# Changing a nanobody against a DUF1694 domain-containing protein

The target, a DUF1694 domain-containing protein from Eubacteriales: MSGSPELKRDEKSNYLGEFRERIIRILSKKQVAQSFIYPEIIEALNHKQSSRMLINGELRDQLTDKYIALARQIAKPYTVINDPGLKGETGLVVVSDQAVDIDDIEVKTRESE

The starting nanobody, numbered sequentially rather than by an antibody scheme: QVQLVETGGGSVQAGDSLTLSCAASERISNLFQVGWYRQVPGKEREPVAALQVRDGSTNYADSVEGRFTISRDNAKNTMYLRMSSLKPEDTAVYYCAAIKIGSDRRAYFYWGQGTQVTVSS

Here is the predicted structure of the unmutated complex.
Amino acid sequence: MSGSPELKRDEKSNYLGEFRERIIRILSKKQVAQSFIYPEIIEALNHKQSSRMLINGELRDQLTDKYIALARQIAKPYTVINDPGLKGETGLVVVSDQAVDIDDIEVKTRESE
Amino acid sequence: QVQLVETGGGSVQAGDSLTLSCAASERISNLFQVGWYRQVPGKEREPVAALQVRDGSTNYADSVEGRFTISRDNAKNTMYLRMSSLKPEDTAVYYCAAIKIGSDRRAYFYWGQGTQVTVSS
Repeated sequence: MSGSPELKRDEKSNYLGEFRERIIRILSKKQVAQSFIYPEIIEALNHKQSSRMLINGELRDQLTDKYIALARQIAKPYTVINDPGLKGETGLVVVSDQAVDIDDIEVKTRESE
Repeated sequence: QVQLVETGGGSVQAGDSLTLSCAASERISNLFQVGWYRQVPGKEREPVAALQVRDGSTNYADSVEGRFTISRDNAKNTMYLRMSSLKPEDTAVYYCAAIKIGSDRRAYFYWGQGTQVTVSS
């Protein structure tokens, strides 16, 4: 039992077009904009089931470049998603090509004062 | 494995300057990113400064910008955090950090053991 196509589209819009059950880790746009690479994303990219990284194309290049450079150097596929139907504040996701059903996908924001 | 060893911590008065050093077990040019974090007891480690090895660009937390400078000496495999105009709020354990891309094409995050900085008013 899944919802209508509209419900699946609404769910995916929060995850850069990917199914929730495939998400390994997620960062908000605000977190991607911070100058440091979150260690949790390093862990997610090293996860044996990780297949690719998705980046919200709404973010300016200077904010995302550090993650793209990282993905390139570890030979991890990435895609910049330019879709006006996207919702929420999601800036980056690391995904699997199969269901992983990870409950705790968000990262605690490291505040800069 | 990258080993990072911080030195230079200590107790100083508000307004003083202090320079932290981080010796790396390999060349800085082999790393992806280097930086400094700090931690106040009971709080998460927060980023202070980062240097992208590829292009030399630097970034700072808002609370330290204009007062702290990250730099490196590639010949000594050492990076530095020069801290000026220190405030009691800068009191923390300071950690050197690095990201390296291994020969296995995986990314690794390494931490130093930390050095205490205490700023008295």

None of these binders was made or assayed, so every structure and binding effect described here is a prediction.

Round 1. Phe32 to Gly, in the binder's CDR1, lowers predicted affinity. The phenyl ring lies against the target's Ile37, Ala69, Leu70 and Gln73, whereas glycine only grazes Gln73. In CDR3, Arg106 also loses its hydrogen bond to the backbone of target Asn46, and Ala107 leaves target Ile42. Removing the ring probably leaves a largely nonpolar patch unfilled. The starting design remains the incumbent, the best so far and the basis for the next change.

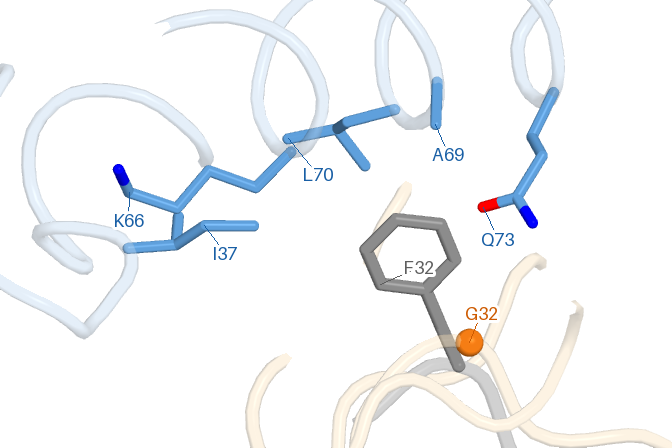
Phe32 to Gly beside target Ile37, Ala69, Leu70 and Gln73, with the old side chain gray, the new one orange and target residues blue. The close-ups each come from a single predicted structure, whose polar contacts are dashed; only those that persist from model to model count as bonds in the text.

Round 2. With Arg106 to Tyr in CDR3, predicted binding is weaker. Both side chains rest against target Asn46, but only arginine hydrogen-bonds to its backbone. Arginine's flexible chain ends in several donors that suit a backbone carbonyl, and the stiffer tyrosine may be unable to place its hydroxyl as well. Arg106 stays.

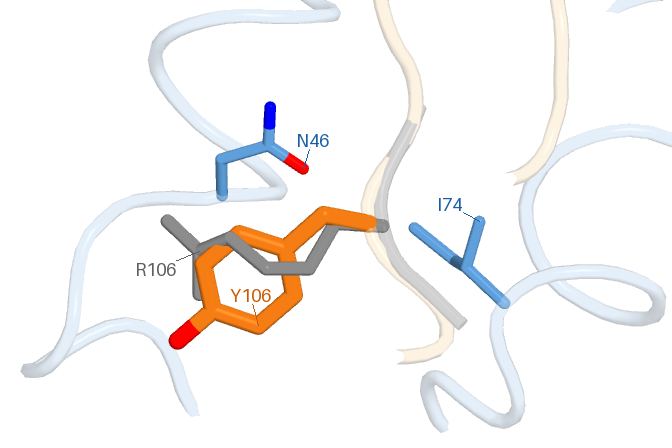
Arg106 to Tyr, with target Asn46 and Ile74.

Round 3. Gln52 to Trp, in CDR2, raises predicted affinity. Glutamine only brushes target Ser35, while tryptophan lies against Ile37 and Lys66. The broad indole plausibly covers nonpolar surface on the isoleucine and the lysine's carbon chain. Farther away, binder Pro47 gains contact with target Ser112, and binder Asp62 with target Glu113. This variant becomes the incumbent.

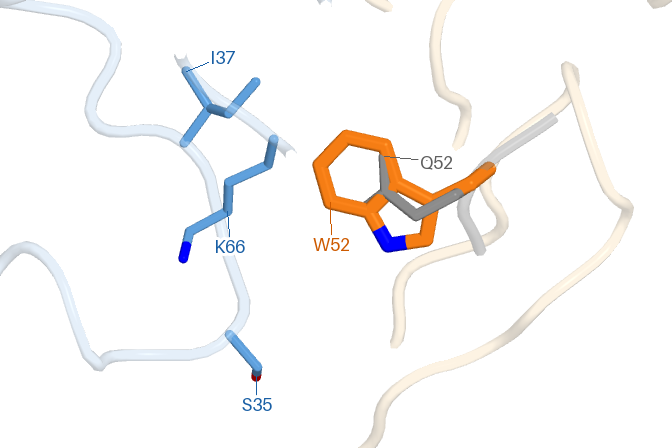
Gln52 to Trp, with target Ser35, Ile37 and Lys66.

Round 4. Predicted affinity decreases with Ala50 to Phe in CDR2. Alanine has no lasting contact with the target. The new ring reaches target Phe36, but binder Pro47 loses target Ser112. Pairing aromatic rings is often favorable, so the cost may come from crowding next to the binder's bulky Trp52. The change is dropped.

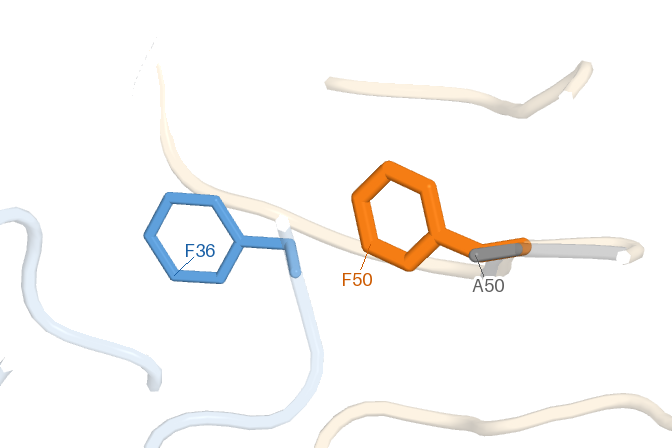
Ala50 to Phe, with target Phe36.

Round 5. Val34 to Leu, in CDR1, leaves predicted binding about the same. Neither residue consistently touches the target, so the slightly longer aliphatic side chain appears to offer the interface nothing. The incumbent keeps valine.

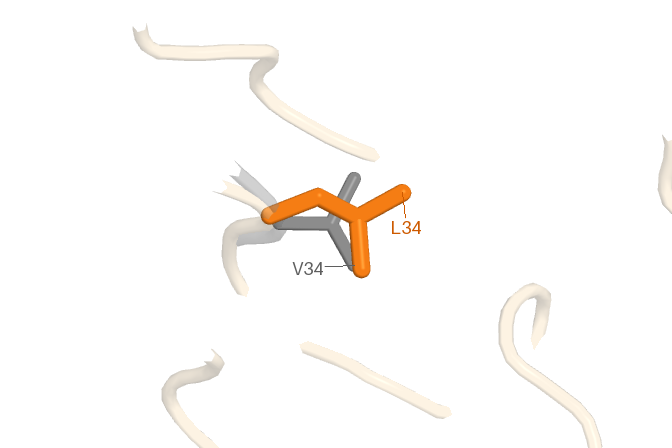
Val34 to Leu, with no target residue near enough to draw.

Round 6. After Arg105 to Leu in CDR3, predicted affinity is lower. Arginine skims the target from Arg72 through Ala75, at the end of a helix. Leucine settles against target Ile74, and binder Ala50 gains contact with target Phe36. These contacts do not explain the decline, although a charged residue may be more comfortable at a partly exposed edge. Arginine is retained.

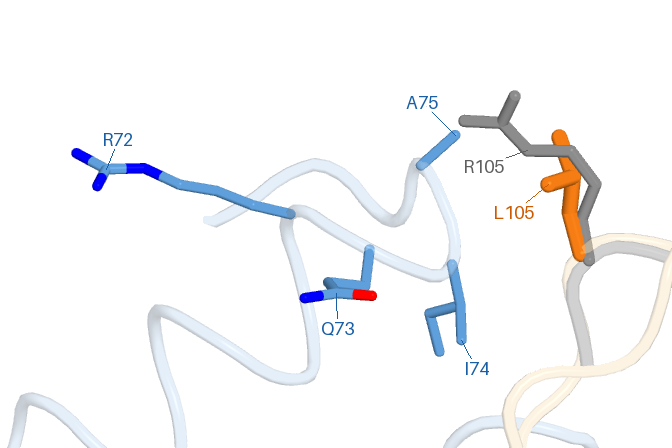
Arg105 to Leu, with target Arg72, Gln73, Ile74 and Ala75.

Round 7. Ile99 to Val, Arg106 to Glu and Ala107 to His, all in CDR3, together make predicted binding much weaker. In the incumbent, Ile99 meets target Ile37 and Ile42, Ala107 also touches Ile42, and Arg106 and the Ala107 backbone hydrogen-bond with target Asn46. The variant cannot be placed reliably on the target. Shortening one side chain, reversing a charge and enlarging a small residue could each be harmful, and their effects cannot be separated. None is kept.

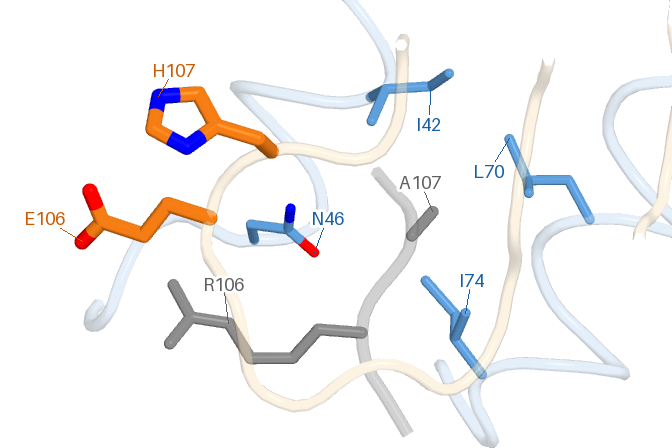
Ala107 to His and Arg106 to Glu, overlaid on the incumbent's pose, with target Ile42, Asn46, Leu70 and Ile74.

Round 8. With Arg54 to Met in CDR2, predicted affinity is essentially unchanged. Arg54 forms a salt bridge with target Asp65 in the starting design but has no stable contact in the incumbent, so there may be little to lose. Methionine just reaches target Gln73, and binder Arg105 settles against target Ala75. The incumbent stands.

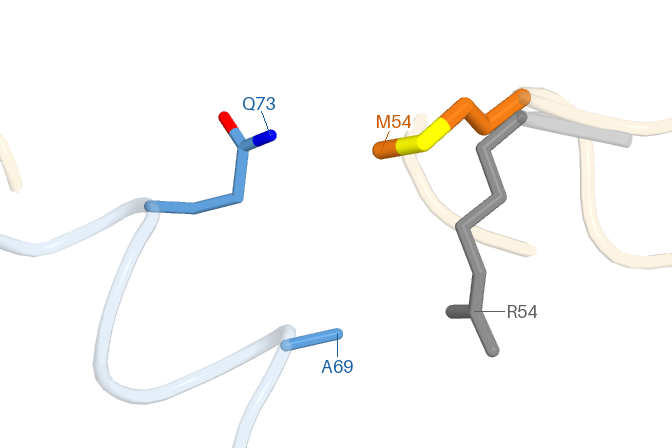
Arg54 to Met, with target Ala69 and Gln73.

Round 9. Predicted affinity increases with Leu31 to Ala in CDR1. Neither side chain makes a persistent target contact, so the contacts offer no explanation. An indirect effect on the loop that carries Phe32 is one possibility. Ala31 joins Trp52 in the incumbent.

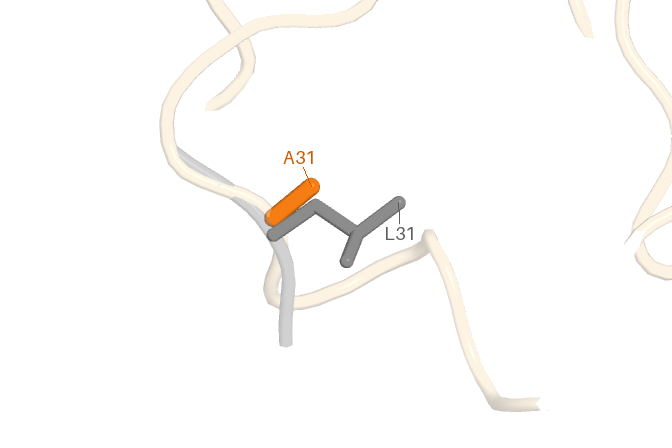
Leu31 to Ala, with no target residue within drawing range.

Round 10. Ala50 to Phe, now on the design carrying Ala31, makes predicted binding much weaker. Alanine here lightly touches target Ser35, and the variant yields no dependable bound arrangement from which to read new contacts. Trp52 is still present in the binder, so the crowding proposed in round 4 remains plausible. Ala50 stays.

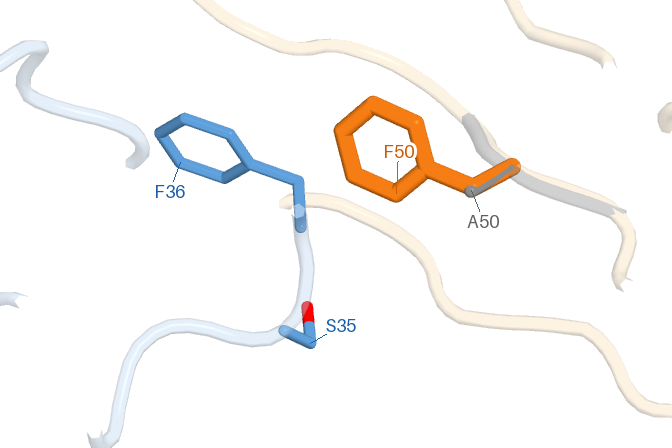
Ala50 to Phe, overlaid on the incumbent's pose, with target Ser35 and Phe36.

Round 11. After Gln33 to Glu in CDR1, predicted binding is stronger. Glutamine only grazes target Ile37, while glutamate lies against target Lys66 and forms a salt bridge with it. The two side chains are similar in size, which points to the new negative charge as the cause. Binder Trp52 gains target Asp65 and Ala69, and binder Arg54 recovers its salt bridge to Asp65, although Phe32 loses target Ile37 and Asn59 no longer rests on target Ser35. Glu33 is carried forward.

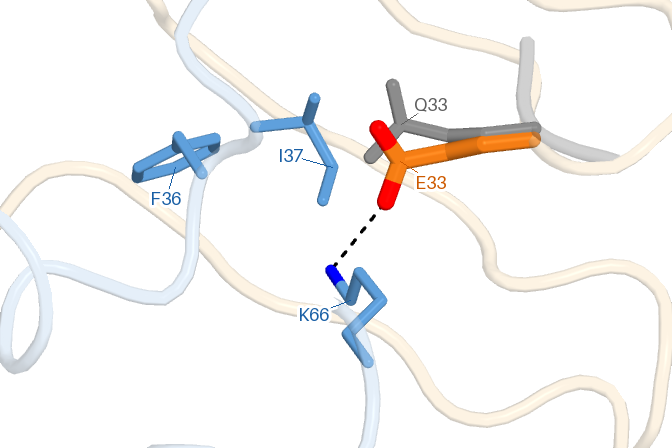
Gln33 to Glu, with target Phe36, Ile37 and Lys66.

Round 12. Lys100 to Leu, in CDR3, has no clear effect on predicted affinity. Neither residue engages the target in a sustained way. Binder Asn59 loses a hydrogen bond to the backbone of target Ser35, apparently at little cost. The incumbent keeps lysine.

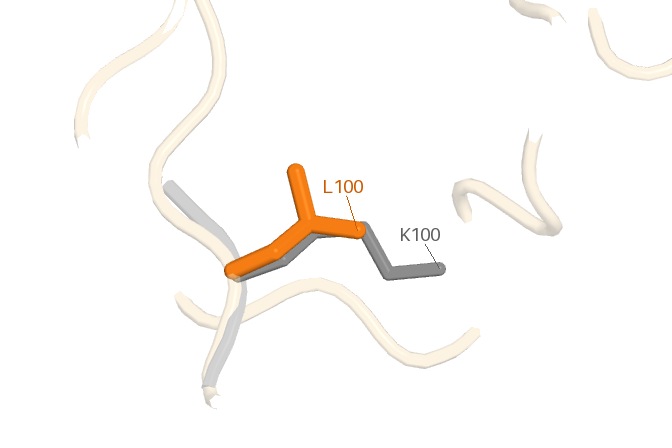
Lys100 to Leu, with no target residue close enough to show.

Round 13. With Phe32 to Trp in CDR1, predicted affinity is far lower. Tryptophan touches target Ala69, Leu70 and Gln73, just as phenylalanine does. However, binder Glu33 loses its salt bridge to target Lys66. Binder Asn59 gives up target Phe36 and its hydrogen bond to the Ser35 backbone, and simply leans on Ser35. The larger ring may push the surrounding interface out of alignment while keeping its own partners. Phe32 stays.

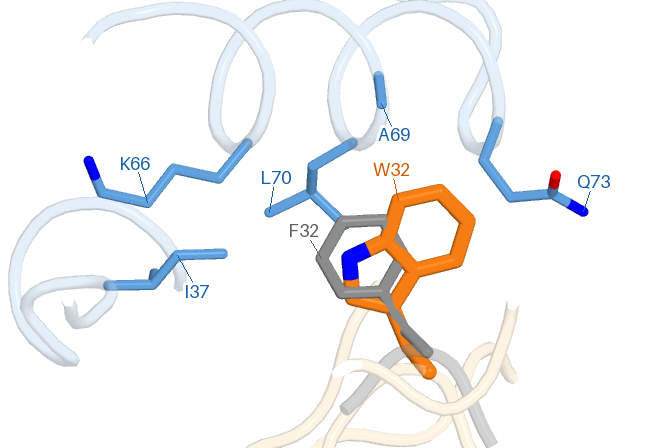
Phe32 to Trp, with target Ile37, Lys66, Ala69, Leu70 and Gln73.

Round 14. Ile101 to Pro, in CDR3, sharply decreases predicted affinity. Isoleucine covers Gln73 and Ile74 on a target helix, while proline reaches only Gln73. The binder's Glu33 salt bridge disappears again, and its Asn59 contacts shift as in round 13. Proline is shorter and restricts the backbone, so it may both cover less surface and reshape the loop. The change is dropped.

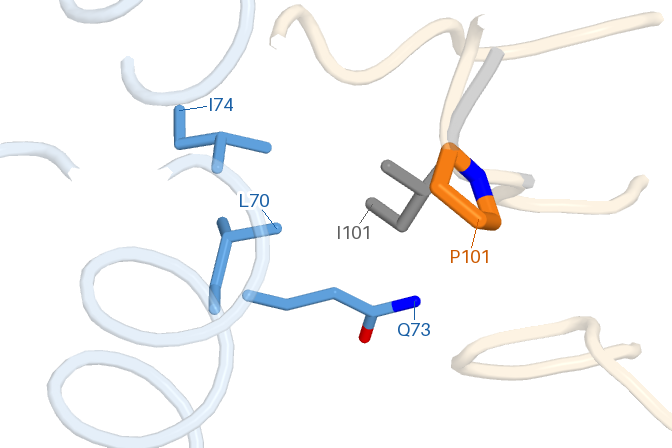
Ile101 to Pro, with target Leu70, Gln73 and Ile74.

Round 15. Ala50 to Phe and Trp52 to Gln in CDR2, with Lys100 to Leu in CDR3, together make predicted binding stronger. Phe50 takes over alanine's contact with target Phe36. Gln52 gives up tryptophan's packing on target Asp65, Lys66 and Ala69 and merely brushes Ser35 and Lys66, while position 100 still has no steady partner. Binder Glu33 trades its salt bridge for contact with target Phe36 and a hydrogen bond to the backbone of target Ile37. Binder Phe32 regains Ile37, and binder Asn59 loses Phe36 and its hydrogen bond to Ser35. Since Phe50 fares poorly beside Trp52, the smaller glutamine may make room for it, but no single change can be credited. All three enter the incumbent.

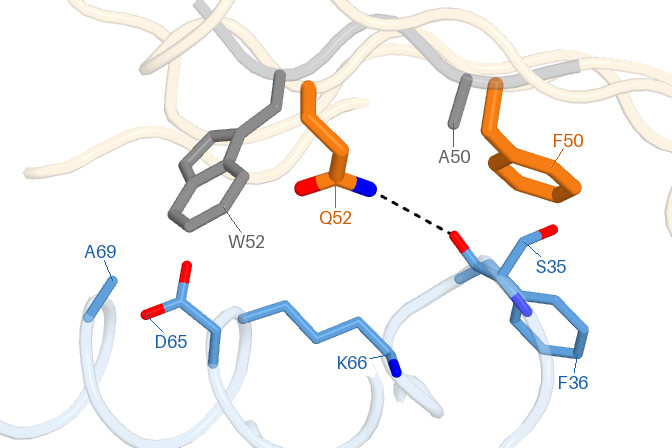
Trp52 to Gln and Ala50 to Phe, with target Ser35, Phe36, Asp65, Lys66 and Ala69.

Round 16. Predicted binding is far weaker with Glu33 to Gly in CDR1. Glycine keeps neither the contact with target Phe36 nor the hydrogen bond to the Ile37 backbone. The binder's Tyr37, Arg54 and Ala107 also lose their packing on target Arg110, Lys66 and Ile42, respectively. New hydrogen bonds from binder Arg45 and Arg106, and renewed contact between Ile101 and target Ile74, do not compensate. Glutamate appears to help seat the binder even without its salt bridge, and it stays.

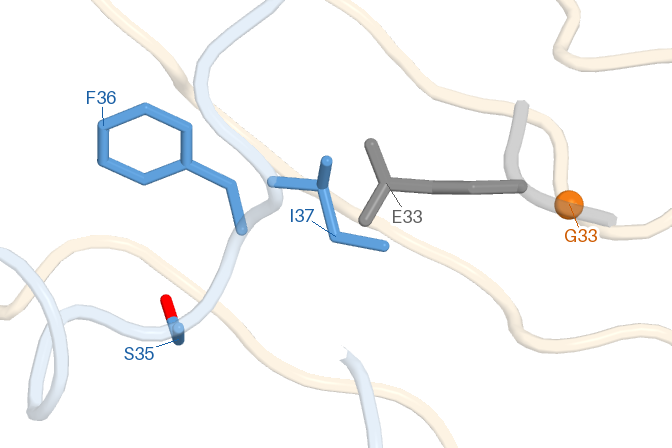
Glu33 to Gly, with target Ser35, Phe36 and Ile37.

Round 17. Glu33 to Tyr in CDR1, with Ala107 to His and Phe109 to Ile in CDR3, gives much lower predicted affinity. In the incumbent, Glu33 engages target Phe36 and Ile37, Ala107 meets target Ile42 and Asn46, and Phe109 covers target Pro39 and Ile42. No trustworthy complex emerges for the variant. His107 also features in round 7 and may be too large for its site, but it is never tried alone. The incumbent is unchanged.

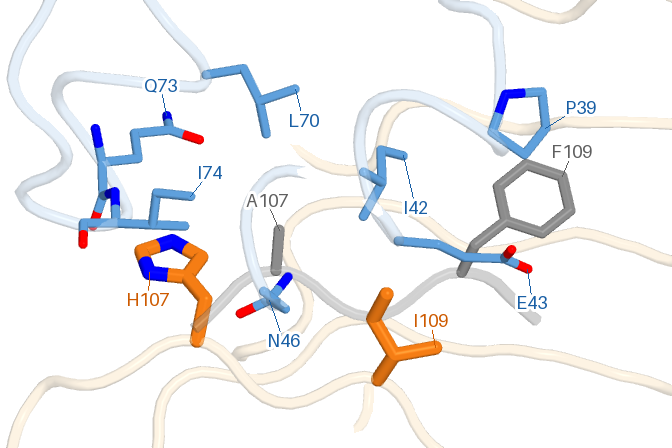
Ala107 to His and Phe109 to Ile, with target residues including Pro39, Ile42, Glu43 and Asn46.

Round 18. After Arg106 to Val in CDR3, predicted affinity holds about level. Both residues only skim target Asn46 and Ile74, and binder Ile101 regains contact with Ile74. Unlike in round 2, arginine has no hydrogen bond to lose in this incumbent, which may be why replacing it is tolerated. The change is not adopted.

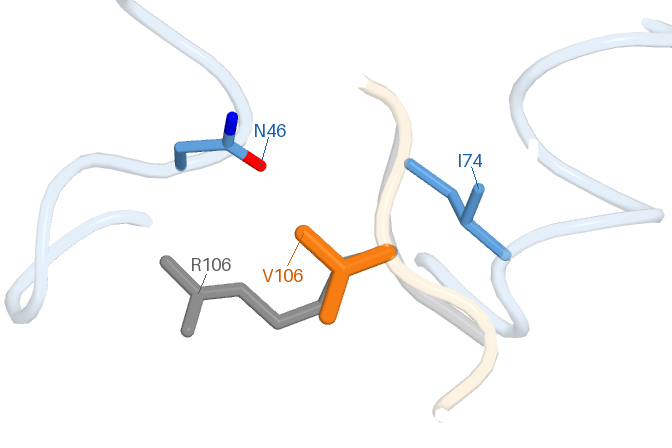
Arg106 to Val, with target Asn46 and Ile74.

The best design overall is the incumbent from round 15, with predicted binding far stronger than at the start. It carries Leu31 to Ala, Gln33 to Glu, Ala50 to Phe and Lys100 to Leu, while position 52 has returned to glutamine. Its interface is modelled with confidence.

Its sequence: QVQLVETGGGSVQAGDSLTLSCAASERISNAFEVGWYRQVPGKEREPVAFLQVRDGSTNYADSVEGRFTISRDNAKNTMYLRMSSLKPEDTAVYYCAAILIGSDRRAYFYWGQGTQVTVSS

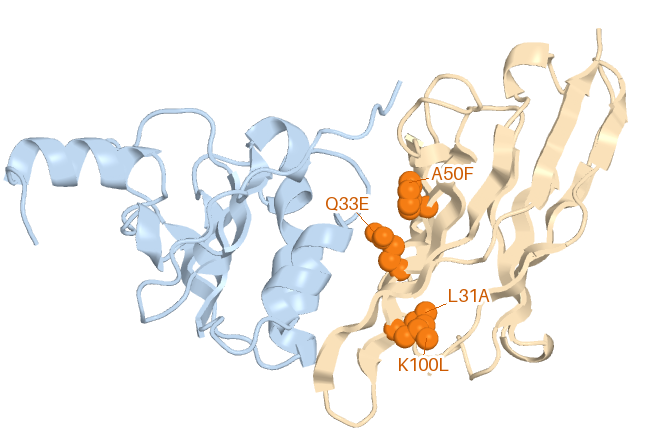
The whole final complex, with the target pale blue, the binder pale orange and side chains that differ from the start as orange spheres.

Against this target, the predictions favor a closely fitted nonpolar core. Binder Phe32 covers target Ile37, Ala69, Leu70 and Gln73, and phenylalanine is preferred there to both glycine and tryptophan. In CDR3, the hydrophobic Ile99 and Phe109 and the small Ala107 gather around target Ile42, although none of them is varied alone. Ile101 supplies an aliphatic side chain beside target Gln73. Target Phe36 is met by the binder's Pro47 and Phe50, with the latter favored only in the design that has glutamine at 52.

Among polar residues, the predictions most clearly favor glutamate at binder position 33, which can pair with target Lys66 or hydrogen-bond to the Ile37 backbone. The final model also has salt bridges from binder Glu44 to target Lys108 and from binder Arg54 to target Asp65, plus a hydrogen bond from the Ala107 backbone to target Asn46. Alanine is preferred to leucine at binder position 31, and arginine to leucine at 105, for reasons the contacts do not reveal.

The predictions argue against glycine at binder positions 32 and 33, tryptophan at 32, proline at 101, large rings at both 50 and 52, and changing several CDR3 contact residues at once. They also favor judging each change alongside its neighbors, since a residue that lowers predicted affinity in one design can be part of an improvement in another.